# Fitting a nanobody to a bacterial nucleotidyltransferase domain

The target is a polymerase beta nucleotidyltransferase domain-containing protein from Gammaproteobacteria: MISVYGYGSYFKGSSQYKDIDILITHISTDYNSCLEVIALKKSIVNEIEGADVTILSCVAESEFNFIQQSRAILLSEFLQNTNNRILTELFDKVRGYKNITRHLNGTKTVG

The starting binder is a 113-residue nanobody: DVQLQASGGGSVQAGGSLRLSCVASQNILTFEAMGWYRQVPGSQRERVALIAGKLINYAGSVEGRFTISRDNAKNSIYLQMNNLKPEDSAVYYCRAFAGTSYWGQGTQVTVSS

Predicted starting complex, target first:
Amino acid sequence: MISVYGYGSYFKGSSQYKDIDILITHISTDYNSCLEVIALKKSIVNEIEGADVTILSCVAESEFNFIQQSRAILLSEFLQNTNNRILTELFDKVRGYKNITRHLNGTKTVG
Amino acid sequence: DVQLQASGGGSVQAGGSLRLSCVASQNILTFEAMGWYRQVPGSQRERVALIAGKLINYAGSVEGRFTISRDNAKNSIYLQMNNLKPEDSAVYYCRAFAGTSYWGQGTQVTVSS
């Protein structure tokens, strides 16, 4: 299972954000699972301007405890393989936060 | 085989500062995360600080006093320890995550009251 989280000021509705902060977590650490996670990161970086993507295994995250401490929000889950429909829904969800925040201010903050 | 070499330990009085270094035998960009743990005799190793990309996490007992940093050109992470207290006395270990964990041999920190 691969999970995608949003954290940081962008997902908290701030008009003054530097990056769009994304965390990918994955349970399996086998070779094929790692390739799939790297490909997902590339897809997000290509589709979401200003995305800053970190990848952690669930083992490393359990030591990091970042999801809880940052109050990261779950954006998407991929149970078996990445799926173009789920990817499109993820990108639309991420972009939805930008519209809410930037529409009112009419500005884009670059870090 | 990944090797991590921690250094910079020593003895200081309470309120003092130390800077720990951990040098990896390979490019640290290949690790998903790195960090510092500490252990007193008879206890389990406890997390002190972790770094992964721009993500940083501190134990509550050291937050505001300790700073973890990374220098990719030197394949190193650091722990700047300020306002040291006697309860910070421990062996400090460097750890790297890369599917499995790798540990350094540790460096002793002793803080006198």

The site spans target strands and helices, with hydrophobic Phe64 and Phe66 alongside acidic Asp19, Asp21, Asp52 and Glu63. The nanobody approaches it with CDR2, helped by CDR1, CDR3 and the framework. Numbering is sequential along each chain, without an antibody scheme, and residues below are the nanobody's unless marked as the target's.

All structures and outcomes here are model predictions, with no experiment behind them. Each mutant is compared with the parent sequence, meaning the best design up to that point.

## CDR1 and CDR2

What happens with E32Q and I51Y?

Result: Predicted binding is greatly reduced. In the parent sequence, Glu32 hydrogen-bonds to target Ser57, while Ile51 only grazes target Phe64. The mutant cannot be placed reliably, so the lost charge and added bulk cannot be told apart.

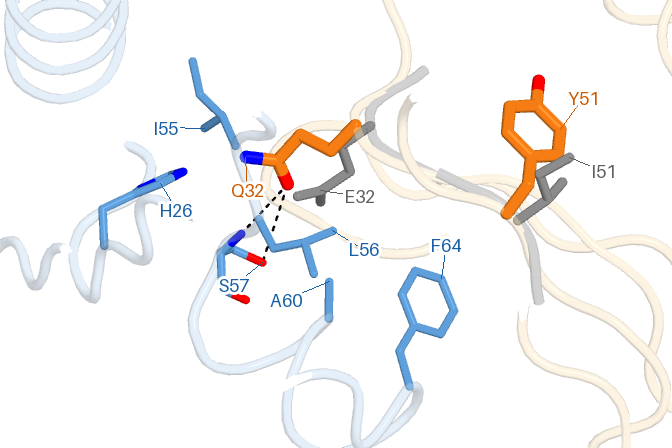
E32Q and I51Y near target Ser57, Ala60 and Phe64, with old side chains gray, new ones orange and target residues blue. The close-ups each come from a single predicted structure, whose polar contacts are dashed; the description keeps to bonds found in a majority of the models.

How do A52Q and K54I fare?

Result: The mutant is expected to be a much weaker binder, and its position is uncertain. Ala52 normally sits against target Phe64, and Lys54 forms salt bridges with target Asp19, Asp21 and Asp52. Isoleucine cannot pair with those charges, a plausible part of the loss.

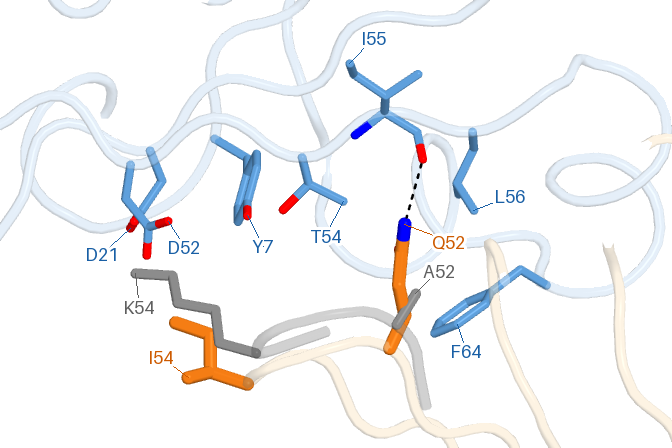
K54I and A52Q with target Asp21, Asp52 and Phe64.

What about A52W, L55V and R95Q?

Result: The predicted effect is strongly negative. No dependable complex emerges. Tryptophan may crowd target Phe64, valine shortens the side chain that reached target Tyr7 and Phe66, and glutamine cannot replace Arg95's salt bridge to target Glu63.

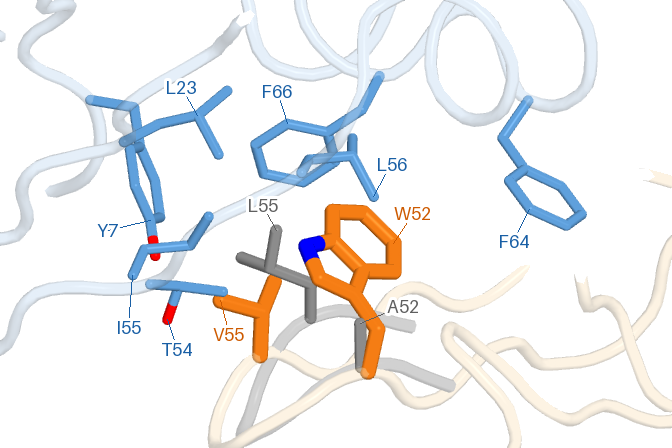
L55V and A52W with target Tyr7, Phe64 and Phe66.

What do I51T and L55F do?

Result: Predicted binding is essentially unchanged, and the parent sequence stays. Thr51 remains peripheral. Phe55 keeps leucine's contacts with target Tyr7, Phe64 and Phe66, though not target Thr54, suggesting that this hydrophobic patch can take a plain aromatic ring.

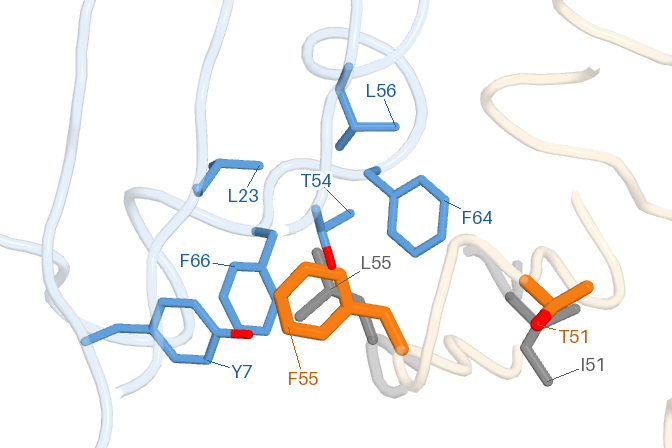
L55F and I51T with target Tyr7, Thr54, Phe64 and Phe66.

And A52G with L55Q?

Result: This pair is expected to reduce affinity sharply, and leaves the binding geometry unresolved. Glycine removes the methyl group touching target Phe64, while glutamine brings a polar amide to a hydrophobic patch. Either could be costly.

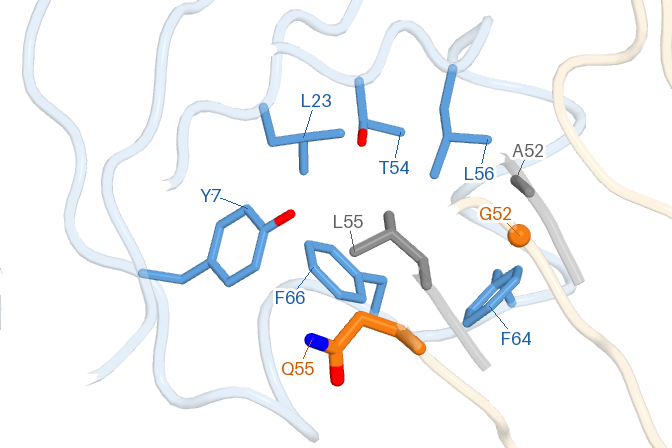
L55Q and A52G with target Tyr7, Phe64 and Phe66.

## Around target Phe64

What follows from E32M, G53D and N57R?

Result: Predicted binding is improved, and this mutant becomes the parent sequence. Met32 gives up the hydrogen bonds to target Ser57. Asp53 gains one to target Thr54, despite lying near the like charge of target Asp52. Arg57 keeps asparagine's hold on target Phe64 and trades a hydrogen bond with target Gln69 for one to the target Glu63 backbone.

The nanobody also shifts, letting Arg47 pair with target Glu63 while Lys54 leaves target Asp19. No single substitution can take the credit.

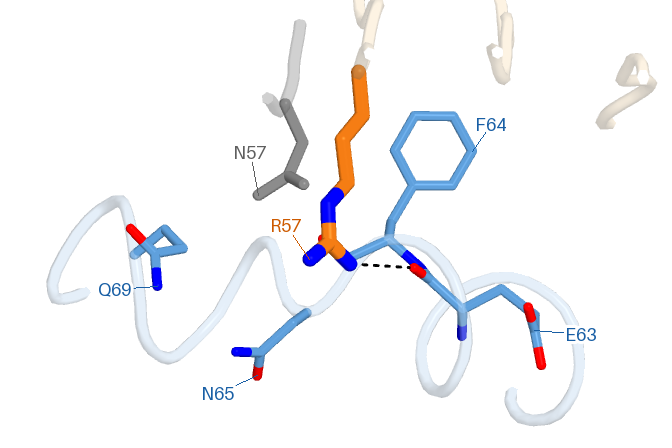
N57R with target Glu63, Phe64 and Gln69.

How does the interface respond to A52I, L55Y and F97V?

Result: Predicted binding falls steeply, with no trustworthy placement. Isoleucine enlarges the residue facing target Phe64, and tyrosine adds a hydroxyl near the target's phenylalanines. Valine may be too short to cover target Val59, Ala60 and Glu63 as Phe97 does.

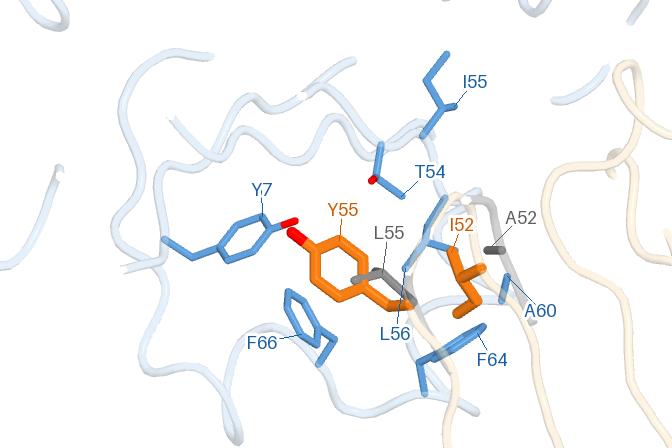
L55Y and A52I, overlaid on the parent pose, with target Phe64 and Phe66.

What is the effect of D53E, K54A and L55A?

Result: The mutant is expected to be a weaker binder. Glu53 gains a salt bridge with target Lys41, but Ala54 loses those with target Asp21 and Asp52, touching target Thr54 and Phe66 instead. Ala55 still meets both target phenylalanines with much less surface. The new contacts apparently do not compensate.

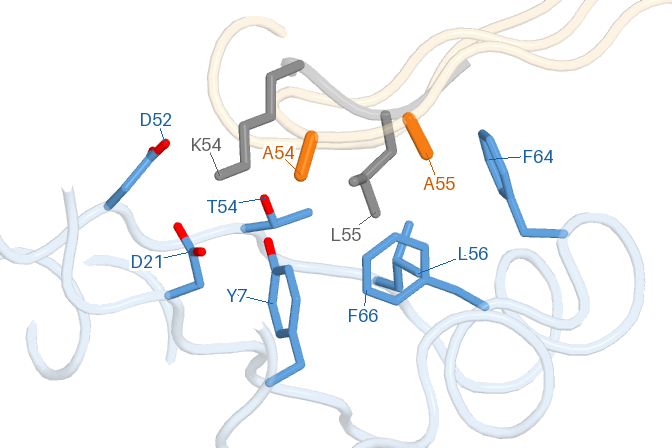
K54A and L55A with target Asp21, Asp52, Phe64 and Phe66.

## CDR3 and the flanks of CDR2

Where do L50R and S101Q lead?

Result: The predicted effect is negative, and large. Arg50 forms a salt bridge with target Glu63 but abandons leucine's contact with target Phe64. Gln101 loses serine's faint touch on target Val59. With Arg47 and Arg95 already serving that glutamate, another charge may be worth less than the hydrophobic contact.

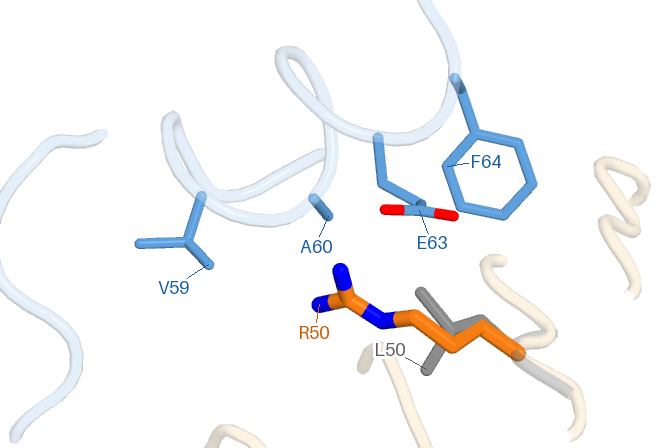
L50R, with the parent overlaid on the new pose, beside target Glu63 and Phe64.

What comes of M32E and A98L?

Result: Predicted binding is reduced. Glu32 recovers its hydrogen bonds to target Ser57, Leu98 finds no lasting partner, and Phe97 slips away from target Val59. The contacts do not clearly explain the decline, but restored hydrogen bonds are no guarantee of a gain.

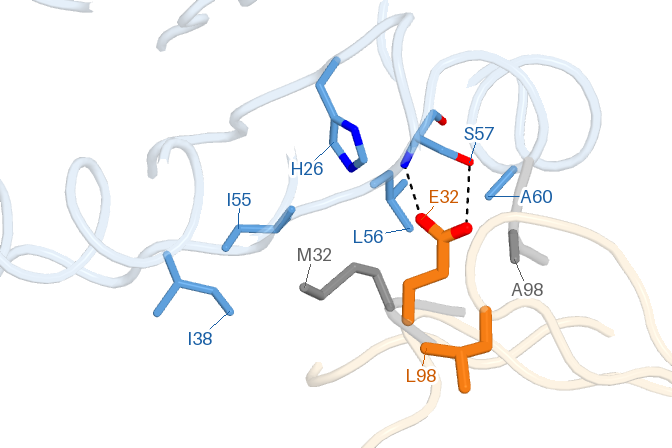
M32E and A98L with target His26, Ser57 and Ala60.

How about L50V and K54P?

Result: The mutant is expected to bind far more weakly. Val50 still touches target Phe64 but no longer target Glu63. Pro54 contacts only target Thr54, giving up lysine's salt bridges and its hydrogen bond to target Tyr7. Proline may also distort the loop, since Asp53 loses its hydrogen bond too.

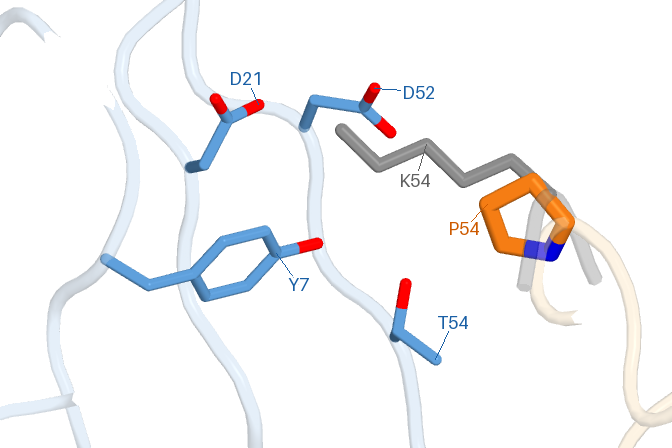
K54P with target Tyr7, Asp21, Asp52 and Thr54.

What changes with D53L and F97I?

Result: These substitutions are expected to reduce affinity substantially. Leu53 stays against target Thr54 but cannot hydrogen-bond through its side chain. Ile97 reaches only target Ala60, whereas phenylalanine also covered target Val59 and Glu63. A broad ring probably suits this helical surface better.

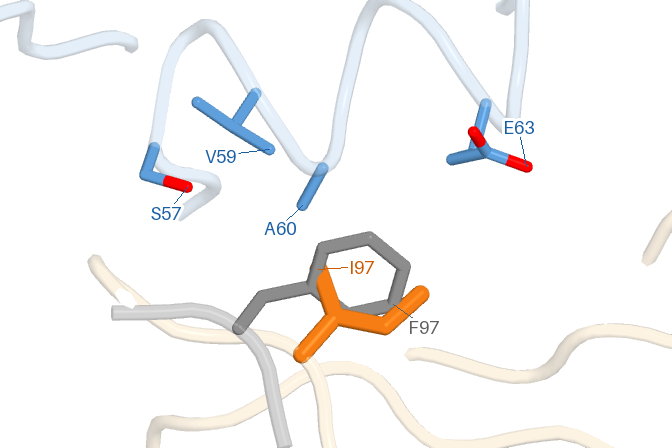
F97I with target Val59, Ala60 and Glu63.

What do M32F and A52F bring?

Result: The predicted effect is negative. Phe32, like methionine, has no stable partner. Phe52 extends beyond target Phe64 to target Thr54, Ile55 and Leu56, while Phe97 loses target Val59. The extra bulk may nudge the rest of the interface out of place.

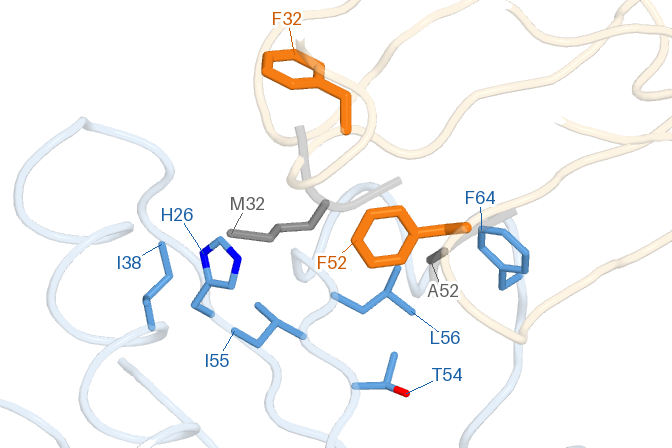
A52F and M32F with target Thr54, Ile55, Leu56 and Phe64.

## CDR2 across the target's strands and helices

How do I51T, L55W and G99V turn out?

Result: Predicted binding is much reduced. Thr51 and Val99 only brush the target. Trp55 retains target Phe66 but loses target Thr54 and Phe64, and neighboring Lys54 and Arg57 also shed contacts. Since I51T appeared earlier in a neutral mutant, an oversized tryptophan is a likelier cause, though Val99 may contribute.

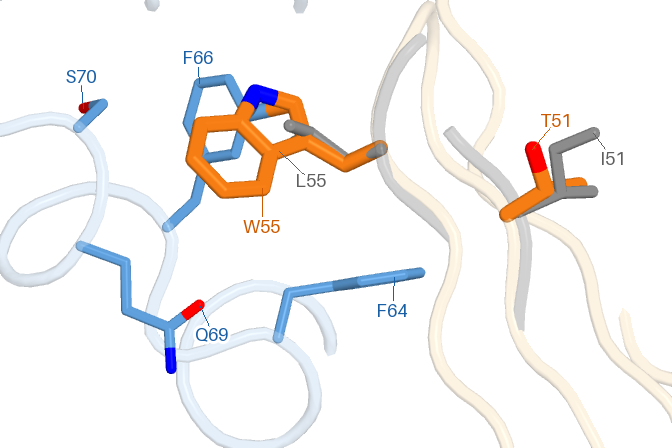
L55W and I51T, with the parent overlaid on the new pose, beside target Phe64 and Phe66.

What happens with D53Y and R57K?

Result: The mutant is expected to be a stronger binder and takes over as the parent sequence. Tyr53 replaces a likely repulsion from target Asp52 with a hydrogen bond, and lies along target Val53 and Thr54. Lys57 preserves arginine's backbone hydrogen bonds. The CDR3 backbone gains hydrogen bonds to target Ser57 and Thr29, although Lys54 loses target Asp21. Relieving the charge clash plausibly helps, but is not tested alone.

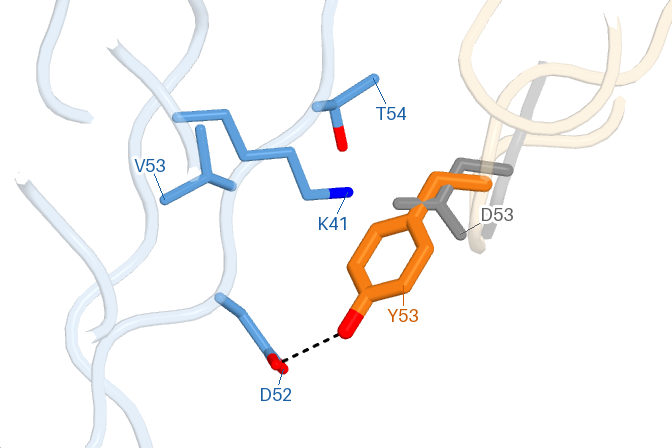
D53Y with target Asp52, Val53 and Thr54.

What of I56L, K57I and F97Q?

Result: The predicted effect is severely negative, and the complex cannot be modelled with confidence. Ile56 was marginal to the interface. Isoleucine at 57 has no amine to offer the target backbone, and glutamine at 97 removes the ring lying on target Ala60, so these two are the likelier culprits.

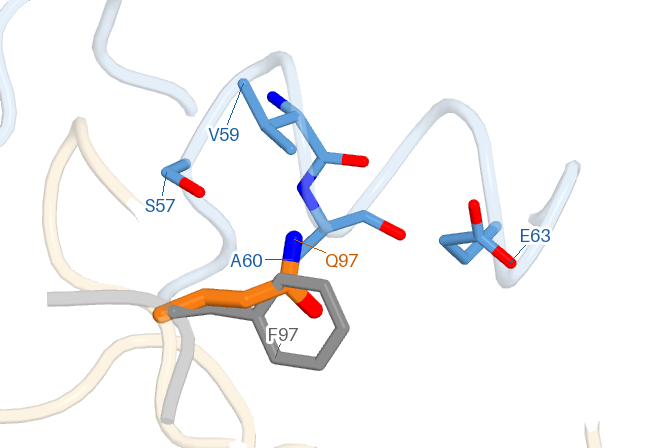
F97Q, overlaid on the parent pose, with target Val59, Ala60 and Glu63.

How does the design respond to Y53G and L55I?

Result: This pair is expected to enhance affinity, and both substitutions are carried forward. Gly53 surrenders tyrosine's contacts, apart from a slight touch on target Thr54. Ile55 keeps leucine's partners and adds target Tyr7 and Leu23. As the nanobody shifts, Ala33 meets target Phe64, Ala52 reaches target Leu56 and Lys54 regains target Asp19. Glycine's flexibility and isoleucine's shape may together seat the loop more snugly.

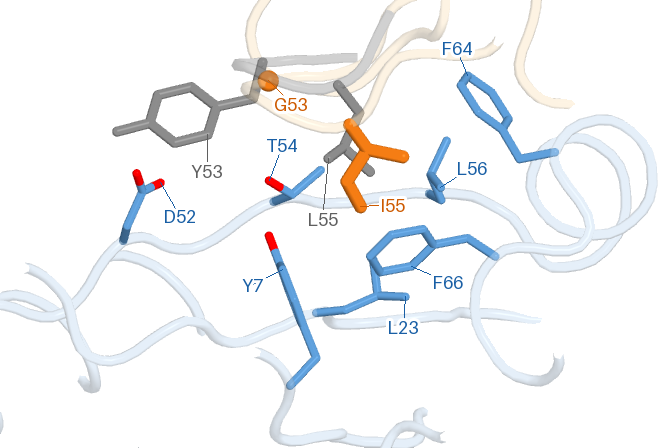
L55I and Y53G with target Tyr7, Leu23, Thr54, Phe64 and Phe66.

What follows from G53D, I55S and K57D?

Result: Predicted binding drops heavily, and no reliable arrangement is found. Serine strips the hydrophobic bulk from position 55. Asp53 was present in an earlier improvement, but here it comes with Asp57, which puts a negative charge where lysine donated a hydrogen bond to the target Glu63 backbone.

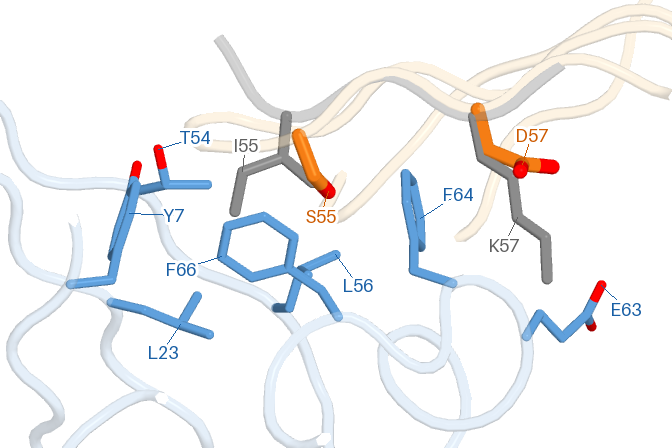
I55S and K57D, overlaid on the parent pose, with target Leu23, Glu63 and Phe64.

What do K54R and K57H do?

Result: The mutant is expected to be a far weaker binder. Arg54 pairs with target Asp19 and Asp52 but misses target Asp21. His57 loses the backbone hydrogen bond and only skims target Glu63 and Phe64, while Ile55 withdraws from target Tyr7 and Leu23. Keeping the charge at 54 is not enough to preserve the fit in this pair.

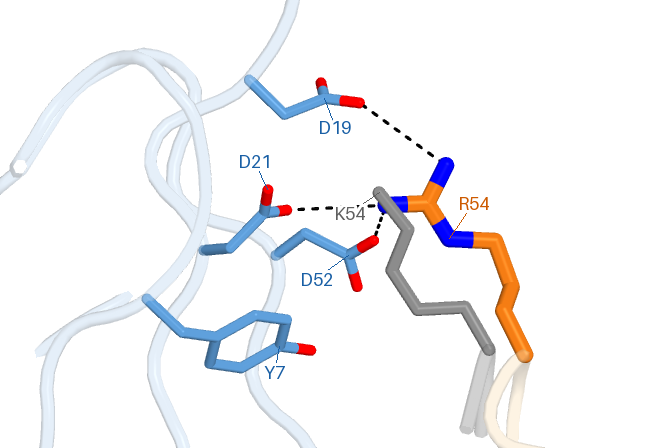
K54R with target Asp19, Asp21 and Asp52.

## The whole interface

The best design is the Y53G and L55I mutant. With glycine restored at 53, it differs from the start by E32M, L55I and N57K. It is expected to be a much stronger binder than the starting nanobody, and its interface is modelled with confidence.

Its sequence is: DVQLQASGGGSVQAGGSLRLSCVASQNILTFMAMGWYRQVPGSQRERVALIAGKIIKYAGSVEGRFTISRDNAKNSIYLQMNNLKPEDSAVYYCRAFAGTSYWGQGTQVTVSS

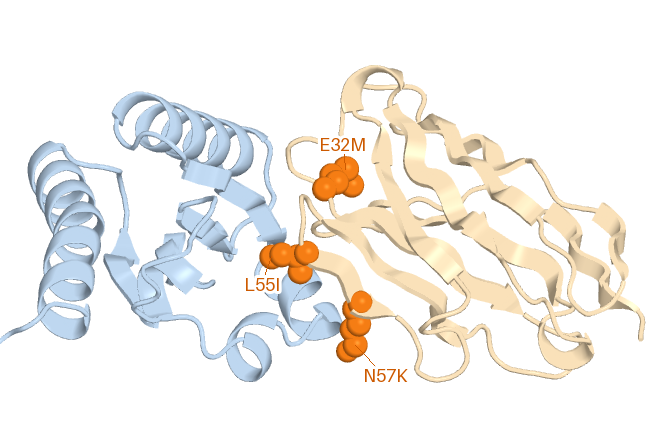
The final complex, with the target pale blue, the nanobody pale orange and side chains that differ from the start as orange spheres.

Because substitutions came in groups, preferences at individual positions are inferences. The predictions favor a hydrophobic center: isoleucine at 55 against target Tyr7, Leu23, Phe64 and Phe66, with Leu50 and a small Ala52 around target Phe64. Leucine and phenylalanine also appear workable at 55. Phe97 covers target Ala60 and Glu63.

Around that center, they favor Lys54 for the target's aspartate cluster, and lysine or arginine at 57 for the backbone near target Glu63. Tyr37, Arg47 and Arg95 engage that glutamate's side chain. Position 53 accepts varied residues, with glycine in the best design, and position 32 need not hydrogen-bond.

The changes to avoid, as far as these predictions go, are polar, tiny or oversized residues at 55, replacements for Leu50, Ala52, Lys54 or Phe97, and isoleucine, aspartate or histidine at 57.